# Designing a minibinder for an IS110-like transposase domain

The target is the transposase IS110-like N-terminal domain-containing protein from Fervidobacterium thailandense.

Target sequence: MLFVGVDISTTKFDVAVINQQFKFITSKSFPFNSDGFSEFITFLKKFNEPLTIAMEASGSFTLNLFEFLNEHNFNVFILHPSSLFRQKAFHPKIKN

Starting binder: PSSEDDFEIFLYIAYIVATLYIKLKRRKRRRGDDDEAREEVIERIQRRLPELAPRLLRAVENGEMTEDEFFEELNRFRREFRALL

Here is the predicted structure of the unmutated complex.
């Protein structure tokens, strides 16, 4: 299993892929638009292992990418550090 | 049961690590950085995490650490490696 961390900006998003031992595999940047979203899907499909994708809540930009990934059947989570231990279900499509 | 709580905590630690790697790769482009300094930061991350992650998970599960203390330890870890970037 590989883990994908996503860091979202206003114009782009950066991703890094790590394994279960927290070792770096690869990283890439994508424009924050429909072309970048499609490029990200193509990038993710090159891996032959199950992927778990995580991003921190940062407003509507996070939700846009989350819904796109979820519609393409990726295992994606939005993280809220301050509520992680009090409520496990924050978003209907977030896995508990 | 507790494996789902362990998974969420593990996922958050993995997210922190992944974002640290993103910052390390951005720093690679700055003039004056050398490969040895970057490799040292990567090695520190890989050495610290096998110790840190299980300790934090157990402390939270046992009630020895509050949520605020957990996030303070993660932020201390982030600050330690951000200072090396």
């Amino acid at each position: 299993m590989l883990f994908v961390g996503v860091d979202i900006s206003t114009t782009k998003f950066d991703v890094a892929v790590i394994n279960q031992q927290f070792k770096f595999i690869t990283s890439k940047s994508f424009p924050f638009n429909s072309d970048g979203f499609s490029e990200f899907i193509t990038f993710l499909k090159k891996f032959n292992e199950p992927l778990t994708i995580a991003m921190e809540a940062s407003g509507s930009f996070t939700l846009n990418l989350f819904e796109f990934l979820n519609e393409h059947n990726f295992n994606v989570f939005i993280l809220h550090p301050s509520s992680l231990f009090r409520q496990k279900a924050f978003h209907p499509k977030i896995k508990n | 049961p507790s494996s789902e709580d362990d998974f969420e905590i593990f996922l958050y630690i993995a997210y922190i690590v992944a974002t640290l790697y993103i910052k390390l790769k951005r720093r690679k482009r700055r003039r004056g950085d050398d490969d040895e300094a970057r490799e040292e930061v990567i090695e520190r991350i890989q050495r610290r995490l096998p110790e840190l992650a299980p300790r934090l998970l157990r402390a939270v599960e046992n009630g020895e650490m509050t949520e605020d203390e957990f996030f303070e330890e993660l932020n201390r870890f982030r600050r330690e490696f951000r200072a090396l970037l």

All structures and binding outcomes here are computed predictions, not measurements.

## Helix 1 and the target's strands

Q: In trial 1, does A18E/Y21I/F71I weaken binding?

A: Yes, predicted binding falls sharply, with no reliable pose. Binder A18 originally grazes target G5, A16 and I18, where a charged glutamate may fit poorly. Binder Y21 lies against target I18 and F24 and hydrogen-bonds to the F22 backbone, which an isoleucine side chain cannot do. On helix 3, F71I removes a ring touching target P81, S82 and F85. Any of these could be responsible.

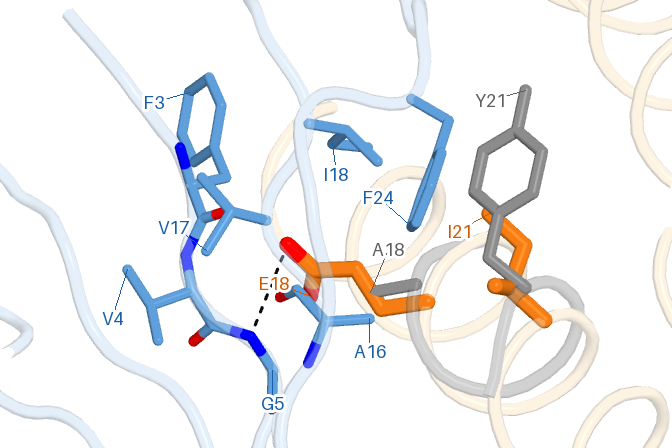
A18E and Y21I near target G5, A16, I18 and F24, with old side chains gray, new ones orange and target residues blue. Each close-up shows one of several predicted models, with close polar atoms joined by dashes; the description keeps to bonds found in a majority of the models.

Q: Does trial 2, F10Y/V17K, gain or lose affinity against the starting design?

A: It loses much of its predicted affinity and has no dependable pose. Binder F10 touches target F3 and F22, and binder V17 touches target I18 and F22. Adding a hydroxyl and a charge plausibly disrupts this oily patch.

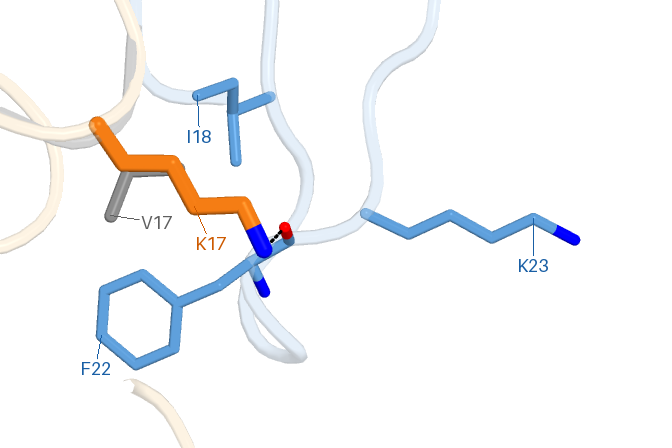
V17K beside target I18, F22 and K23.

## Helix 2 and the target's F22 loop

Q: How does trial 3, P54L/L74Y, change binding?

A: It boosts predicted binding and becomes the current lead. Binder L54 reaches target F22, which proline did not, and may also steady helix 2. Y74 on helix 3 makes no lasting target contact. Binder P50 also meets target F22, E8 pairs with target R86, and Y12 hydrogen-bonds to the target H80 backbone, while I9 and L11 shed contacts. The extra cover on F22 is a plausible cause.

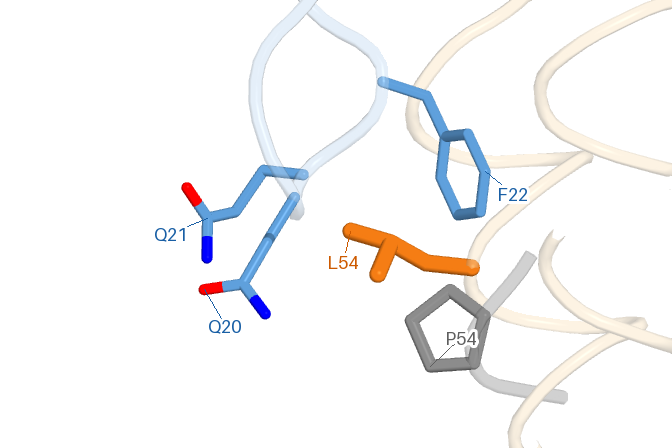
P54L near target Q20, Q21 and F22, with the old binder laid onto the new pose.

Q: In trial 4, does A18P/L54Y/F71H gain affinity over the current lead?

A: No, predicted affinity drops steeply, and no trustworthy pose emerges. Proline may distort helix 1 beside target I18, and tyrosine may crowd target F22. Binder F71 is already out of steady contact in this lead.

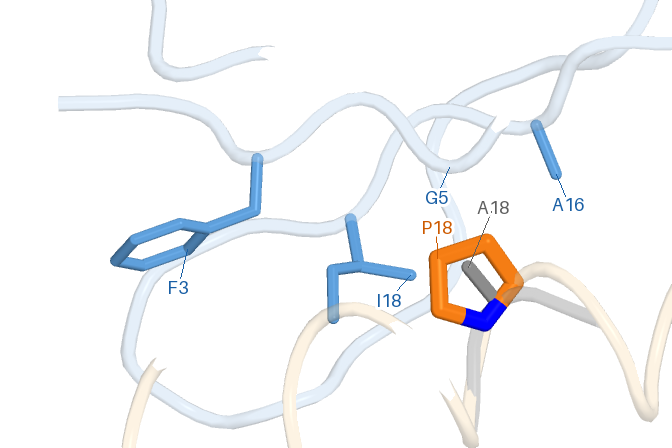
A18P near target F3, G5, A16 and I18.

Q: How does trial 5, K23R/V41R/L57Y, compare with the current lead?

A: It far outperforms it in predicted affinity and becomes the new lead. Binder Y57 keeps leucine's contact with target F22, now offering an aromatic ring. Neither R23 on helix 1 nor R41 on helix 2 steadily touches the target. The pose shifts: binder F10 reaches target Q20, L11 regains target A54, and Y21 adds a hydrogen bond to the target F24 backbone. Better seating may explain the gain, but no substitution is isolated.

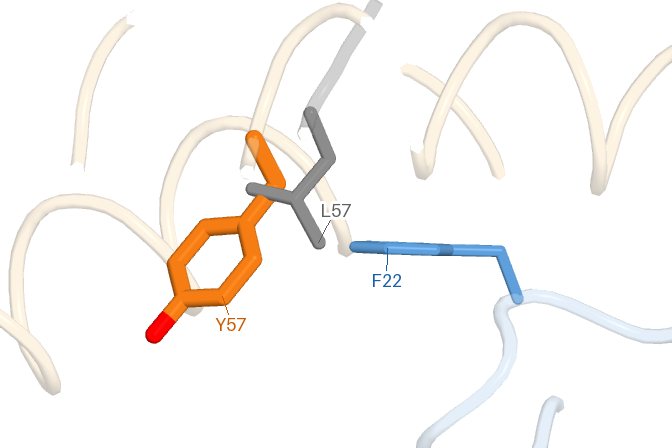
L57Y beside target F22.

Q: Would trial 6, D5N/A53R, give me a better binder?

A: No, it is predicted to be much worse. N5 on helix 1 only brushes target K88, and R53 gives up alanine's contact with target F22. The pose moves, and despite new contacts elsewhere, binder P50 leaves target F22 and Y21 loses its bond to target F24. Arginine may be too bulky and polar here.

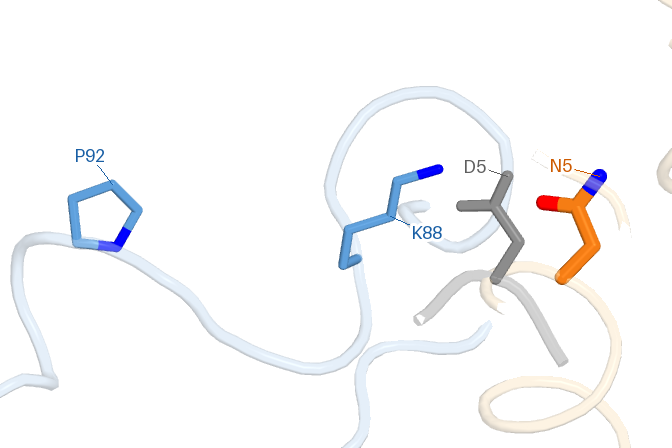
D5N near target K88 and P92.

## Helices 1 and 2, from target F77 to F22

Q: In trial 7, does E8M/E43R weaken binding?

A: No, predicted binding looks about the same, so the lead stays. M8 on helix 1 adds a hydrophobic contact with target F77, to no evident benefit. Position 43 on helix 2 has no steady target contact with either charge.

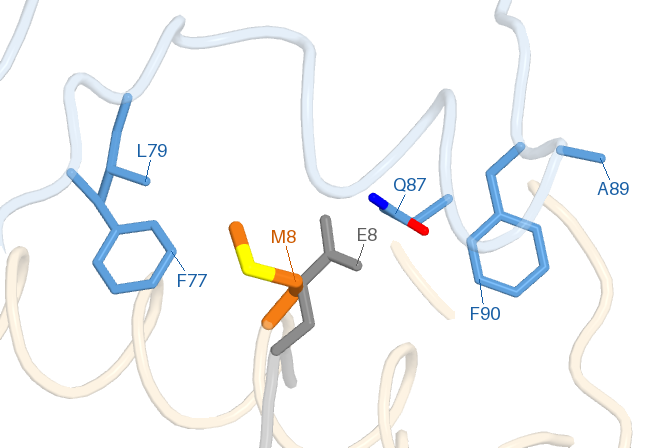
E8M near target F77, L79 and F90.

Q: Does trial 8, Y12N/I13L, gain or lose affinity?

A: It loses heavily in the prediction. The smaller binder N12 keeps target L84 but lets go of L79. Binder L13 still touches target F22, though with different branching, and Y21 loses target K23. Either substitution could be at fault.

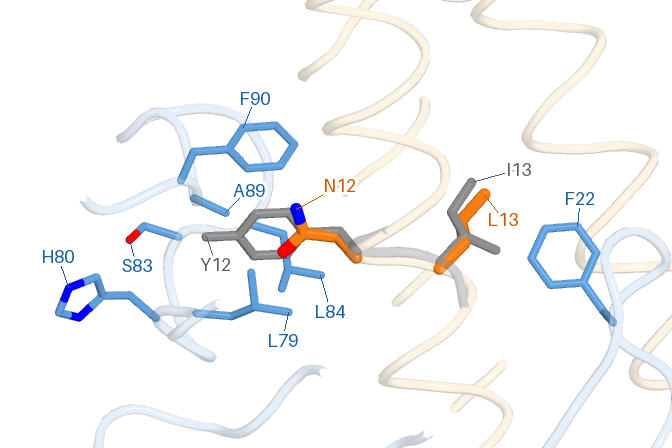
Y12N and I13L near target F22, L79 and L84.

Q: How does trial 9, Y57F/V60A, change binding?

A: It leaves predicted binding about as is, and the lead stands. Binder F57 still meets target F22, suggesting that the hydroxyl is dispensable. Position 60 makes no steady contact, while binder F70 picks up target L84.

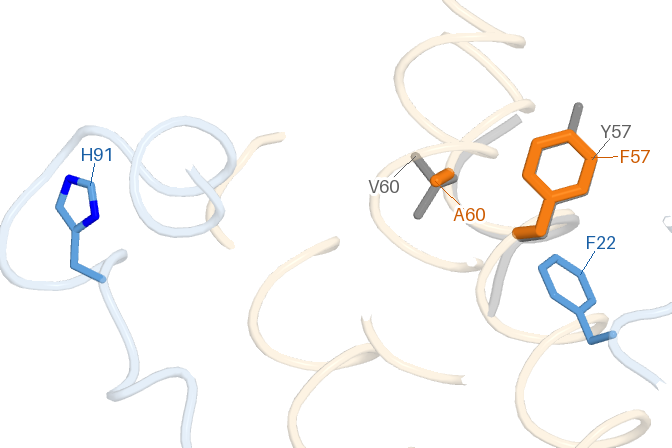
Y57F and V60A with target F22 and H91.

Q: In trial 10, does Y12N/E43R gain or lose affinity?

A: Neither; predicted affinity is roughly conserved, and the lead is kept. Binder N12 again holds target L84 without L79, and R43 makes no steady contact. Losing the tyrosine can thus be tolerated, which casts suspicion on I13L in trial 8.

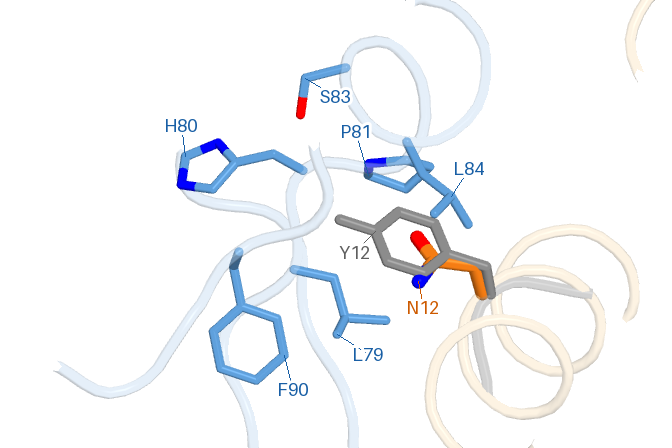
Y12N near target L79, H80 and L84.

Q: How does trial 11, F10W/A14V, compare with the current lead?

A: It falls far short in predicted affinity. Binder W10 retains target F3, Q20 and F22, while V14 keeps target F3 and adds I18. However, binder Y21 loses target K23 and its F24 hydrogen bond, and Y57 leaves target F22. The extra bulk may wedge the partners apart.

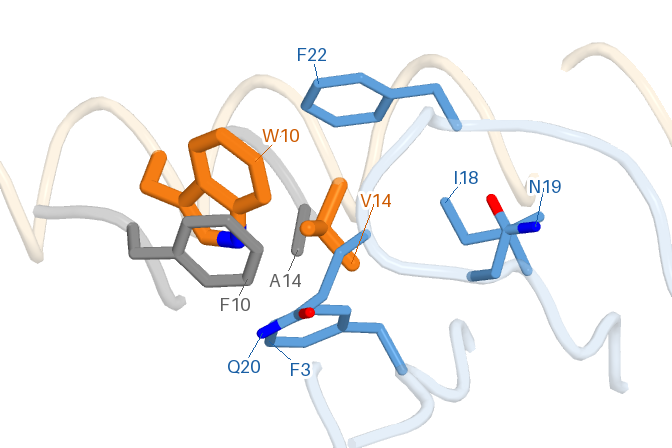
F10W and A14V near target F3, I18, Q20 and F22.

Q: Would trial 12, E8M/Y12N/I16L, give me a better binder?

A: No, a much worse one is predicted. Binder M8 touches target F77 and N12 loses target L79, as in trials where each was tolerated. That implicates I16L or the combination. Position 16 on helix 1 has no steady target contact, so the contacts leave the loss unexplained.

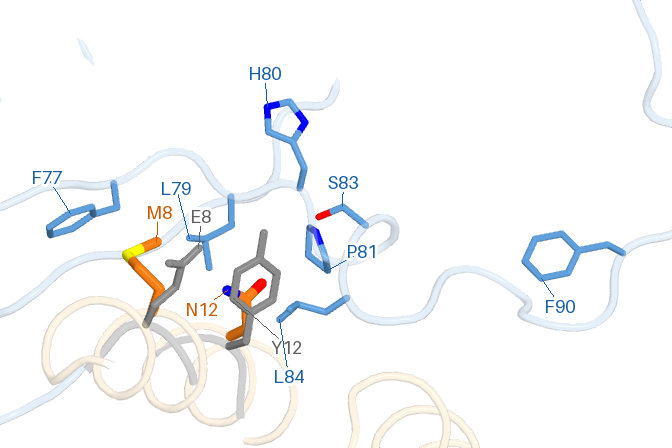
Y12N and E8M near target F77, L79 and L84.

## The target's acidic pair and F22–F24 loop

Q: In trial 13, does Y21N/R26A weaken binding?

A: Yes, greatly, according to the prediction. Binder N21 still touches target F24 but loses I18, K23 and the backbone hydrogen bonds. A26, also on helix 1, forfeits arginine's salt bridges to target D7 and D14. In the shifted pose binder R23 pairs with target D7, apparently without making up the loss.

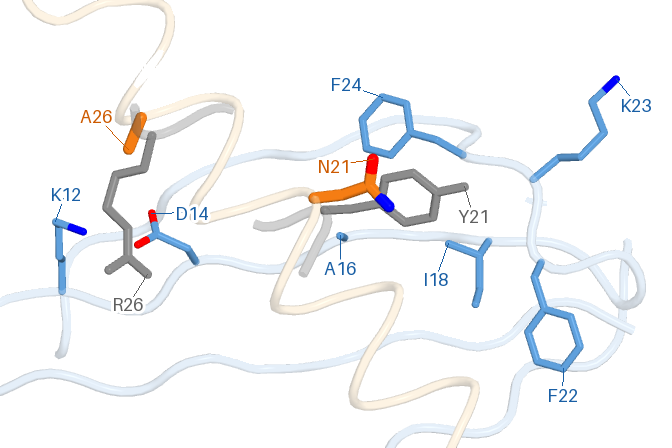
Y21N and R26A near target D14, I18, F22 and F24.

Q: Does trial 14, D5A/Y21R, gain or lose affinity?

A: Predicted affinity falls a long way. Binder position 5 has no steady contact, and R21, like asparagine, keeps only target F24. The pose shifts, with binder K25 leaving target F24 and R23 pairing with target D7. Since R26 is retained, this strengthens the case that Y21 matters.

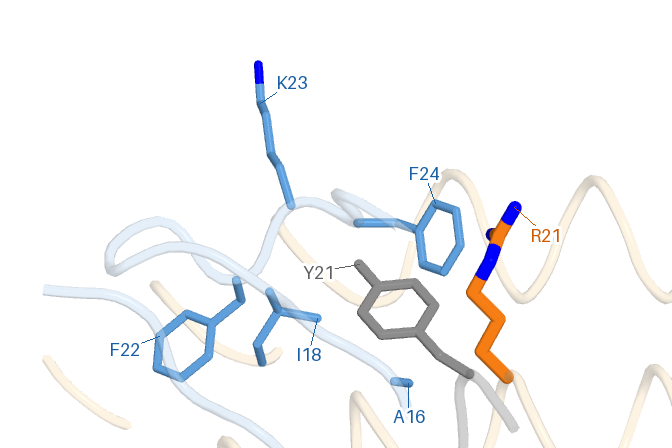
Y21R near target I18, F22, K23 and F24.

Q: How does trial 15, F10L/I13V, change binding?

A: It severely erodes predicted binding. Binder L10 keeps target F3 and F22 but loses Q20, and V13 still touches target F22. Both side chains shrink, probably loosening the fit.

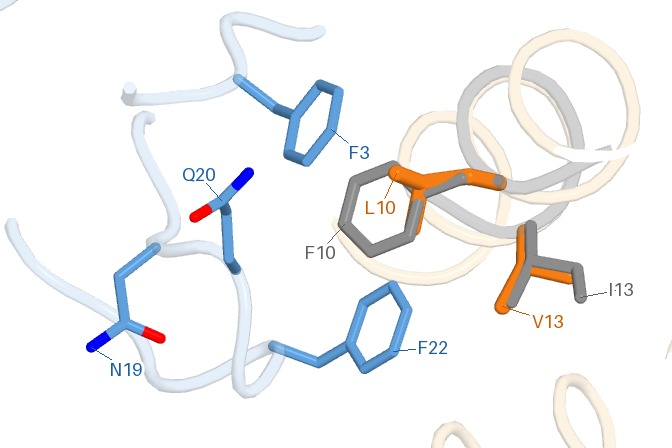
F10L and I13V near target F3, Q20 and F22.

Q: In trial 16, does D5Q/I13L/P50G gain affinity over the current lead?

A: No, predicted affinity is far lower. Binder Q5 makes no steady contact, and L13 stays on target F22. Binder P50 rested against target F22 and K23, whereas glycine only skims Q21 and F22. Some contacts form elsewhere, but binder F10, L11 and Y21 lose target F3, A54 and K23, respectively. Glycine's flexibility and the recurring I13L are both suspects.

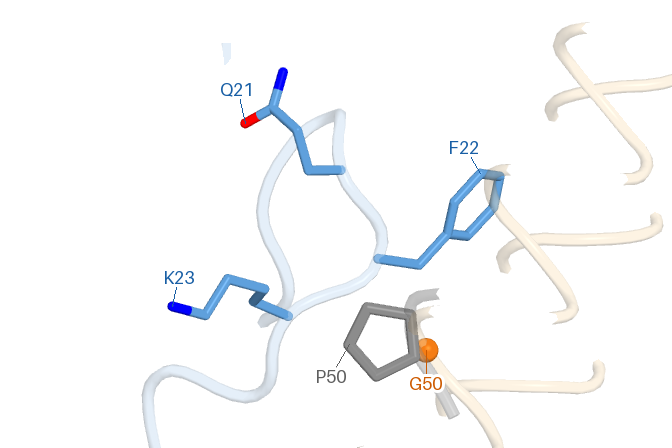
P50G near target Q21, F22 and K23.

## What this target wants

The best design comes from trial 5 and carries K23R/V41R/P54L/L57Y/L74Y. It is predicted to bind far better than the start, with a confidently modelled interface.

Final binder: PSSEDDFEIFLYIAYIVATLYIRLKRRKRRRGDDDEAREERIERIQRRLPELALRLYRAVENGEMTEDEFFEEYNRFRREFRALL

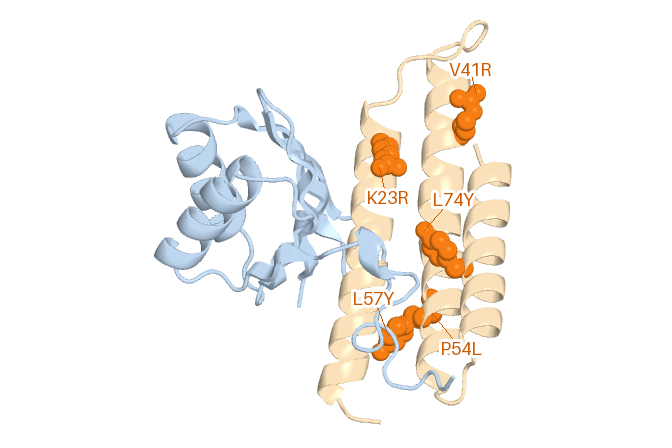
The final complex, with the target pale blue, the binder pale orange and side chains that differ from the start as orange spheres.

The predictions favor a close, hydrophobic fit around target F22, supplied by binder F10, I13, V17, P50, A53, L54 and an aromatic residue at 57. They favor tyrosine at binder 21, which combines ring contacts with hydrogen bonds to the target loop's backbone, and small residues at 14 and 18 facing the strands.

Binder R26 complements target D7 and D14, though it is never changed alone. Binder F7, L11, Y15 and I22 cover the target's strands but are untested. Positions 8, 12, 43 and 60 tolerate change in some combinations.

The predictions argue against resizing binder 10, 13 or 14, placing charge at 17, 18 or 53, putting proline at 18 or glycine at 50, and replacing Y21. Because substitutions come in groups, each of these cautions is an inference.